# Design review: a minibinder for a hemerythrin-like protein

The target is a hemerythrin-like domain-containing protein from Betaproteobacteria.

Target sequence: MIEWTPALSTGVALLDEHHKAIFQWLAELESATIDERTLFGVYAITRLKHYMREHFAAEEALMKAAGYPDLAAHMAEHAEFRAKLAELQLKSIGQDISIDTVRFLRGWLTNHISKTDMAYVPYLKS

Starting binder: QRPLTKKERRRLALRNFRRRMQRAFLRYLKNGDDDALYKAVKKAAKDLAKVFPDDPGMYRFLFGPI

Backbone model:
């Protein structure tokens, strides 16, 4: 399991707080029992979906203000994940959050924060 | 009538939480209102947490950072 470290800092306190919260949420989801995932899974996905909407909006606004040249590609990656979250939310109505879903969320979020987001960091520090 | 046991209160609260979640999602399937769904889900979670103040492991998704 990967954790937030200072190497992942964007230089923007708001974004860093969002990323820290996402890693903490992932750790909680990964430690959840099957009963907890069955009982609270739809709640967890609904909260993540709402949180990511706010987080991506803040991130995109800062990238746009900084003139980040790959903004469109970054926004497309955000849109694809939001669509996947909506799909996972619907699947969670009658089922637990599967281990495959947990693995997908961890892999996507850690890769996005540790690699895709790092590309915009030099532009925000100017 | 005797007070409900901790186990009985937990069972009733979880049943009520599941019913409220199902109802909230049925409304969401009809109207697509993400904000209304989020608010209903959050309210149901807060009400559930009031029943289990001494079982924080059960509620880590309710009190998490997001």
């Amino acid at each position: 399991m990967i954790e937030w470290t200072p190497a992942l800092s964007t230089g923007v306190a708001l974004l860093d707080e969002h990323h820290k919260a996402i890693f903490q949420w992932l750790a909680e989801l990964e430690s959840a029992t099957i009963d907890e995932r069955t009982l609270f899974g739809v709640y967890a996905i609904t909260r993540l979906k709402h949180y990511m909407r706010e987080h991506f909006a803040a991130e995109e606004a800062l990238m746009k203000a900084a003139g980040y040249p790959d903004l469109a590609a970054h926004m497309a990656e955000h849109a694809e994940f939001r669509a996947k979250l909506a799909e996972l939310q619907l699947k969670s109505i009658g089922q637990d959050i599967s281990i495959d879903t947990v693995r997908f969320l961890r892999g996507w979020l850690t890769n996005h924060i540790s690699k895709t987001d790092m590309a915009y960091v030099p532009y925000l520090k100017s | 009538q005797r007070p409900l046991t901790k186990k009985e209160r937990r069972r009733l609260a979880l049943r009520n939480f599941r019913r409220r979640m199902q109802r909230a999602f049925l409304r969401y399937l009809k109207n697509g209102d993400d904000d209304a769904l989020y608010k209903a889900v959050k309210k149901a979670a807060k009400d559930l947490a009031k029943v289990f103040p001494d079982d924080p492991g059960m509620y880590r998704f309710l009190f998490g950072p997001i």

All structures and binding effects described here are computed, and none has been measured.

Design 1. Predicted binding after D34E is better than that of the starting binder. On the binder's second helix, D34 forms a salt bridge with target K49, whereas E34 pairs with both K49 and R53. The extra methylene probably lets the same charge reach both basic side chains. This design becomes the baseline.

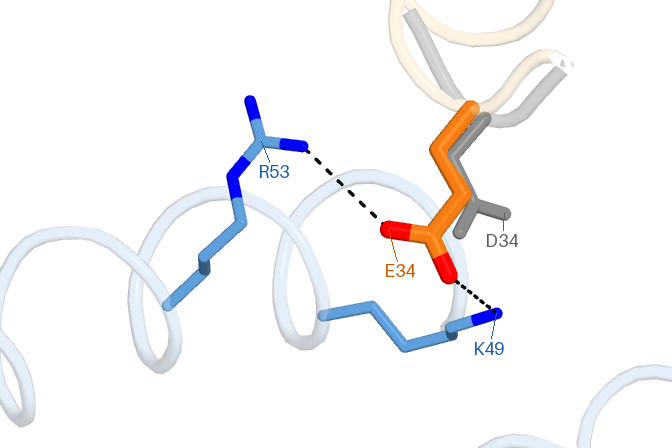
D34E beside target K49 and R53, with the old side chain in gray, the new one in orange and target residues in blue. Throughout, dashed lines are the polar contacts of just the one model drawn; the text goes by what most predictions agree on, which may be fewer bonds.

Design 2. With Y38H and I66L applied, binding is expected to be greatly reduced. On the second helix, H38 keeps the tyrosine's contact with target H50 but not R47. At the binder's C-terminus, L66 stays against target A21, W25, L48 and Y51, but meets R47 through a backbone hydrogen bond instead of packing. Looser packing around R47 may be the cost, though either change could be responsible.

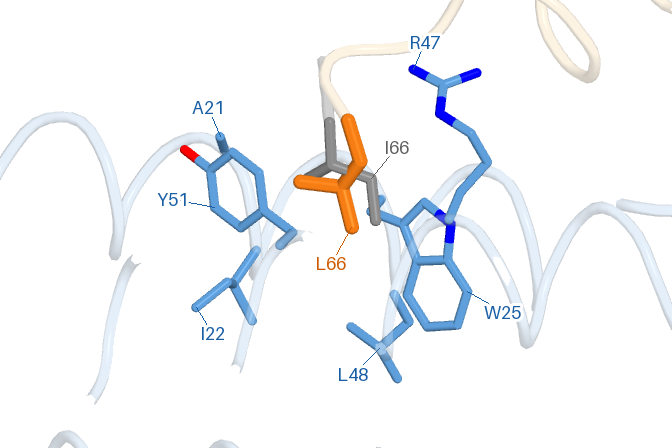
I66L among target A21, W25, R47, L48 and Y51.

Design 3. The A45V and I66K changes severely compromise predicted affinity. In the baseline, binder A45 rests on target Y43, and binder I66 fills a largely hydrophobic pocket. The new complex cannot be modelled reliably, so its contacts are unknown. Crowding by valine and burial of the lysine's charge are both plausible causes.

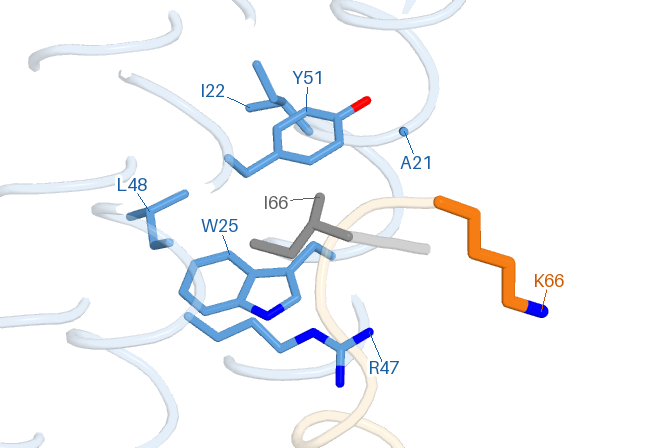
I66K with target A21, W25, R47, L48 and Y51.

Design 4. Computed affinity following P65I turns out lower. In the binder's tail, P65 lies against target A21, Q24 and W25. Isoleucine loses W25, and the salt bridge from binder R60 to target E28 also goes. The proline ring likely both fits the tryptophan and holds the tail in shape.

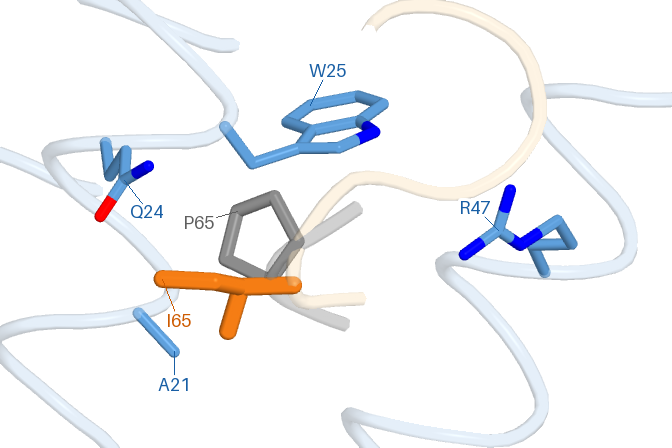
P65I beside target A21, Q24 and W25.

Design 5. Modelled binding after R60N and P65D is worse than that of the baseline. On the third helix, the short, neutral N60 gives up the salt bridge and only grazes target E28. Binder D65 trades the proline's packing for glancing contact with target A21, R47 and Y51. Either loss could account for the decline.

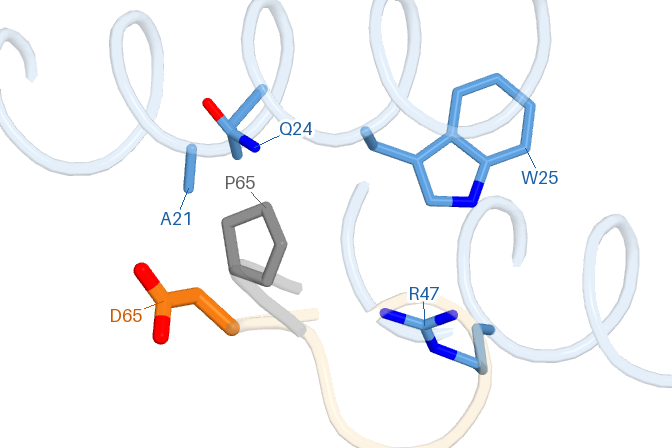
P65D near target A21, Q24, W25 and R47.

Design 6. With F25S and F61M applied, predicted binding is roughly maintained. On the first helix, F25 covers target V42, Q89, L90 and I93, of which serine keeps only I93. On the third, M61 retains target F40 and exchanges A32 for E28. New contacts, including binder R18 with target L39 and binder L29 with target I93, may offset the losses. Neither change is kept.

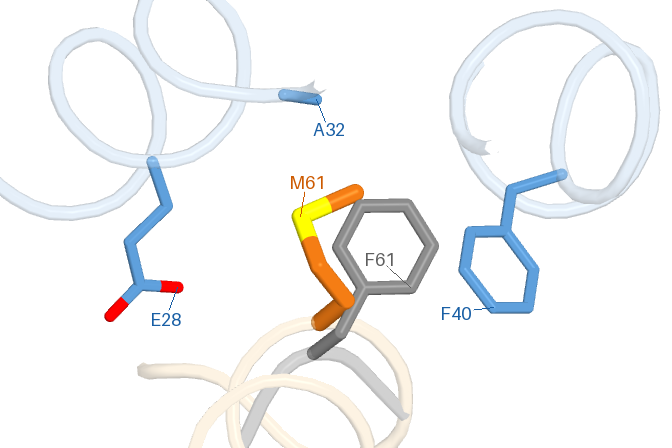
F61M beside target E28, A32 and F40.

Design 7. The L37Q and I66V changes largely spare predicted affinity. On the second helix, Q37 preserves the leucine's contact with target T46 and adds a hydrogen bond to target Q89. Binder V66, though smaller, touches the same pocket residues as isoleucine. The changes could each be neutral or could cancel, and the baseline stands.

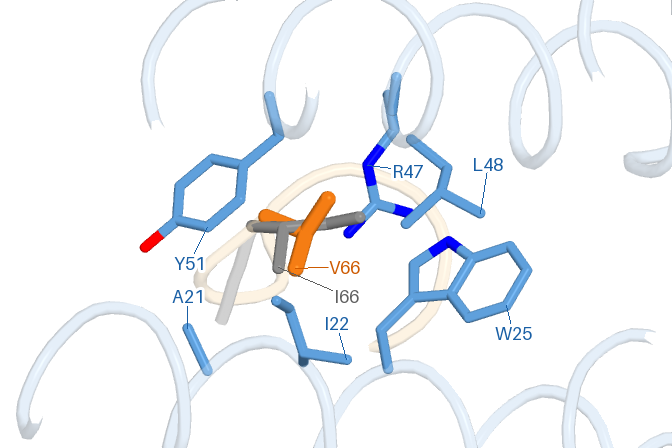
I66V among target A21, W25, R47, L48 and Y51.

Design 8. Computed affinity following F25A is essentially unchanged. Alanine still meets target V42 and I93 while losing Q89 and L90, which suggests that the aromatic ring adds little overall. The change is not carried forward.

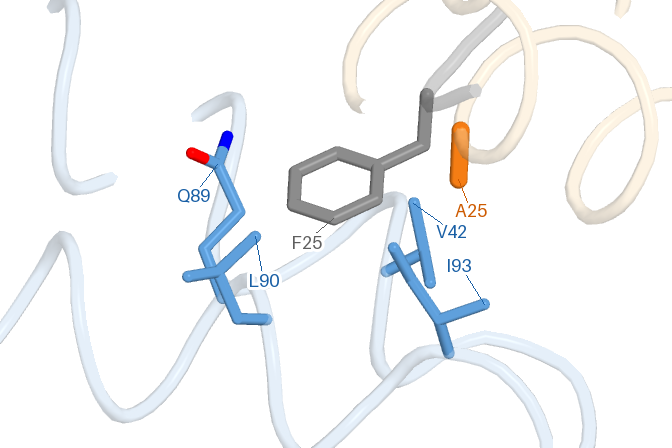
F25A facing target V42, Q89, L90 and I93.

Design 9. Predicted binding after I66V alone is worse than that of the baseline. Valine stays in the pocket, with a backbone hydrogen bond to target R47, but no longer packs against that residue, and binder P65 slips off target W25. One methylene thus seems to matter, implying that L37Q compensates for it in design 7.

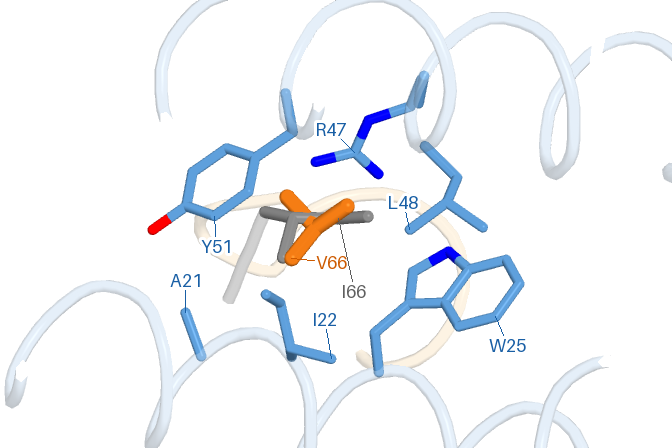
I66V with target A21, W25, R47, L48 and Y51.

Design 10. With F25Y and M58A applied, binding is expected to be reduced. Binder Y25 gains a hydrogen bond to the backbone of target L90 but leaves V42. Binder position 58 has no lasting target contact before or after, yet nearby R60 loses target E28, and L62 loses its backbone hydrogen bond to target R47. The tyrosine may fit poorly, or the alanine may unsettle the third helix.

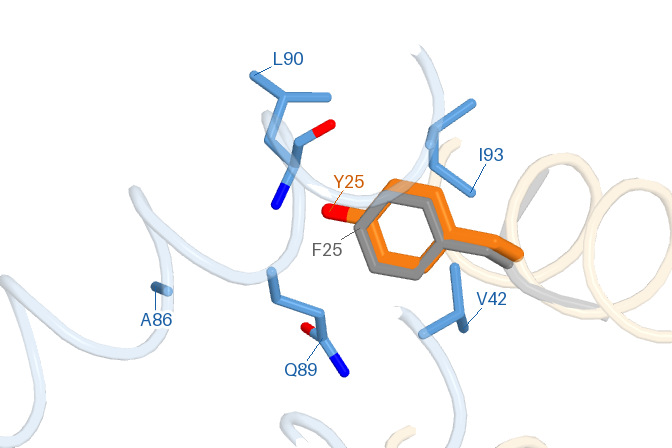
F25Y facing target V42, Q89, L90 and I93.

Design 11. The Y38S and L62Y changes sharply compromise modelled affinity. Serine loses the contacts that binder Y38 makes with target R47 and H50. On the third helix, Y62 lies against target F40 and Y43 but lacks the leucine's backbone hydrogen bonds to Y43 and R47. Both changes loosen the hold on R47, a likely reason for the drop.

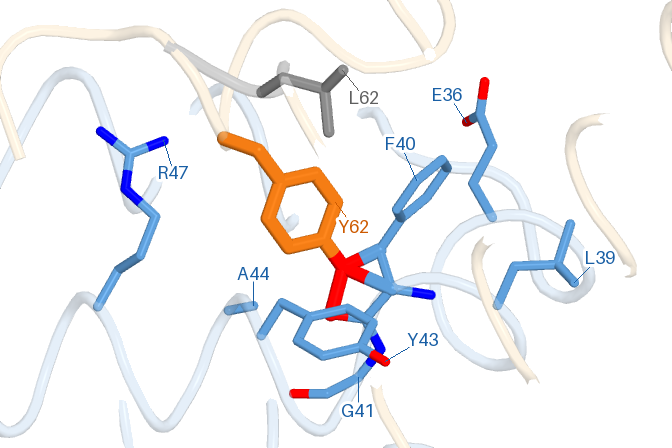
L62Y beside target F40, Y43 and R47.

Design 12. Predicted affinity following F25Y and K42H comes out lower. Binder Y25 again loses target V42, while H42, replacing a second-helix lysine with no stable contact, only brushes target Y43. Two declines cast suspicion on the tyrosine, although neither isolates it.

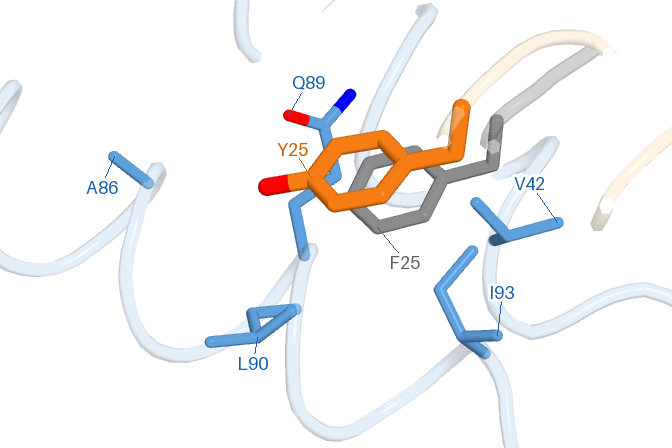
F25Y with target V42, Q89, L90 and I93.

Design 13. Computed binding after Q22A and F25M is better than that of the baseline. Binder M25 lies on target V42, Q89 and I93, giving up L90, and A22 sheds the glutamine's marginal contact with target I93 and G94. Binder R18 also gains target L39. Flexible methionine may suit this patch better than a ring, and alanine may stabilize the first helix, but their effects cannot be separated. Both join D34E in the new baseline.

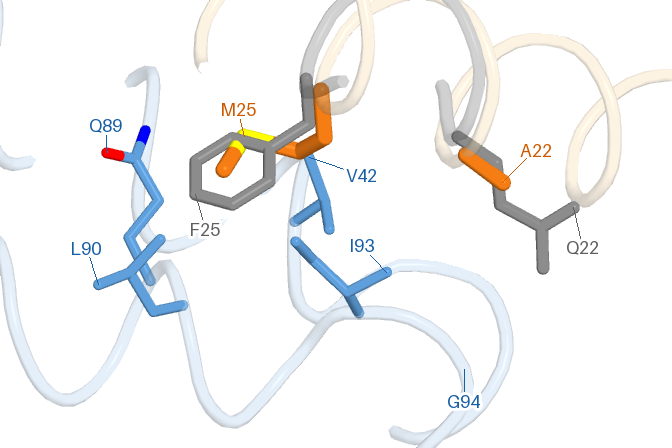
F25M and Q22A near target V42, Q89, L90, I93 and G94.

Design 14. With D55Q applied, predicted binding is greatly reduced. D55, in the loop before the binder's third helix, sits near the like-charged target E36, and glutamine makes no lasting contact. Binder M25 loses target V42, and binder R60 loses its bridge to target E28. Removing a repulsion ought to help, so the local contacts do not explain the result; the aspartate may shape the loop.

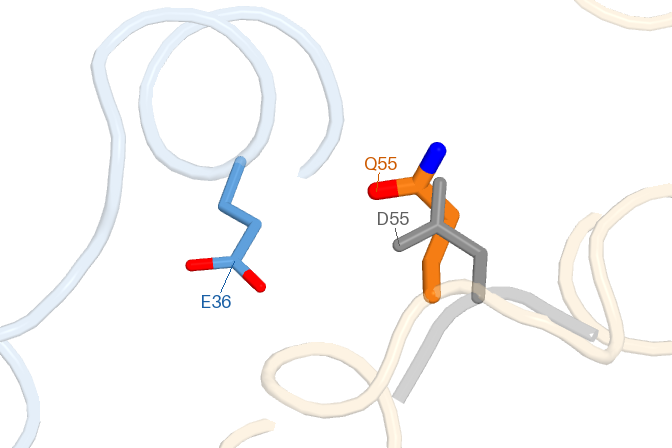
D55Q near target E36, with the old binder laid onto the new pose.

Design 15. The I66E change severely compromises computed affinity. Glutamate forms a salt bridge with target R47 but abandons the packing against A21, W25, L48 and Y51. A charge pair appears to be a poor substitute for filling this pocket.

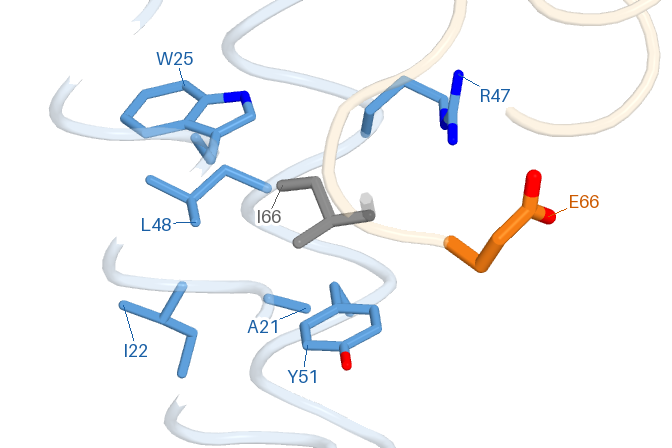
I66E with target A21, W25, R47, L48 and Y51.

Design 16. Modelled affinity following R60N and I66S turns out much lower. Binder N60 loses the salt bridge to target E28, and the small, polar S66 leaves the pocket unfilled, just skimming target R47. The other results at position 66 suggest that serine bears much of the cost, though it is not tested alone.

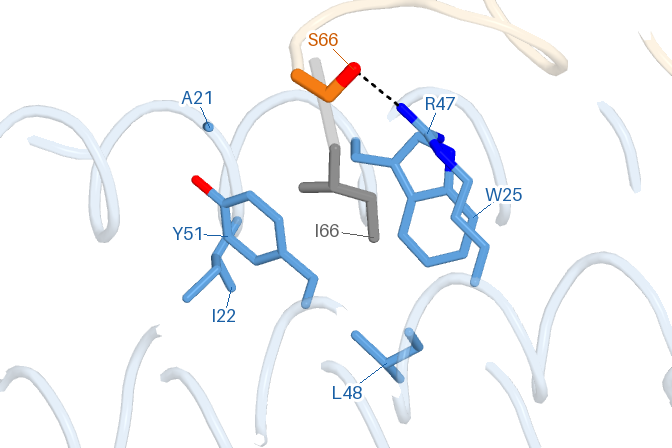
I66S with target A21, W25, R47, L48 and Y51.

Design 17. Predicted binding after R18M and D55Q is far worse than that of the baseline. On the first helix, M18 touches target L39 as arginine does, while binder Q55 again finds no steady partner. D55Q alone causes a large drop, so it probably accounts for this one.

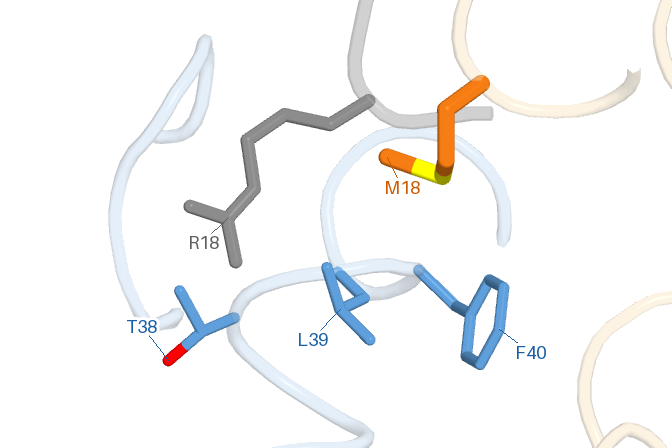
R18M beside target T38, L39 and F40.

Design 18. With R18P applied, binding is expected to stay about the same. Proline keeps the contact with target L39, which suggests that the arginine's charge is dispensable. Its usual strain on a helix brings no evident penalty, but the change is not kept.

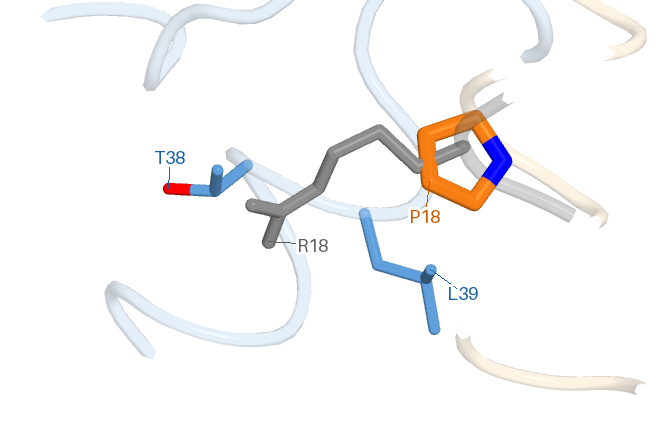
R18P beside target T38 and L39.

The best overall is design 13, which carries Q22A, F25M and D34E. Its interface is confidently modelled, and its predicted binding is far better than that of the starting binder.

Final binder: QRPLTKKERRRLALRNFRRRMARAMLRYLKNGDEDALYKAVKKAAKDLAKVFPDDPGMYRFLFGPI

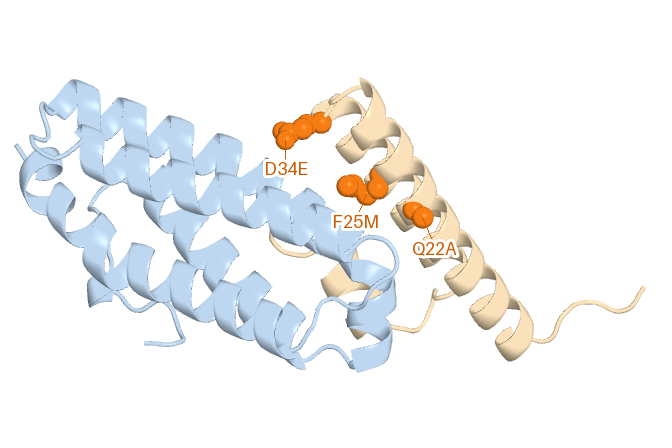
The final complex, with the target in pale blue, the binder in pale orange and side chains that differ from the start as orange spheres.

The predictions favor a binder whose tail places I66 in the pocket of target A21, W25, R47, L48 and Y51, with binder P65 against W25. They also favor keeping binder Y38 and L62 around target R47, and binder R60 opposite target E28. Hydrophobic binder residues, including F17, M21, V41 and F61, cover the target surface from L39 to T46, though most are untested.

At the other end of the interface, the predictions prefer glutamate at binder position 34, where it reaches target K49 and R53. Binder position 25 tolerates small side chains and does best as methionine, paired with A22. Binder Q37 is a possible further gain, on indirect evidence only.

They argue against smaller, polar or charged residues at binder position 66, against replacing P65, and more tentatively against tyrosine at 25. They also favor keeping binder D55 over glutamine, despite the negative charge of nearby target E36.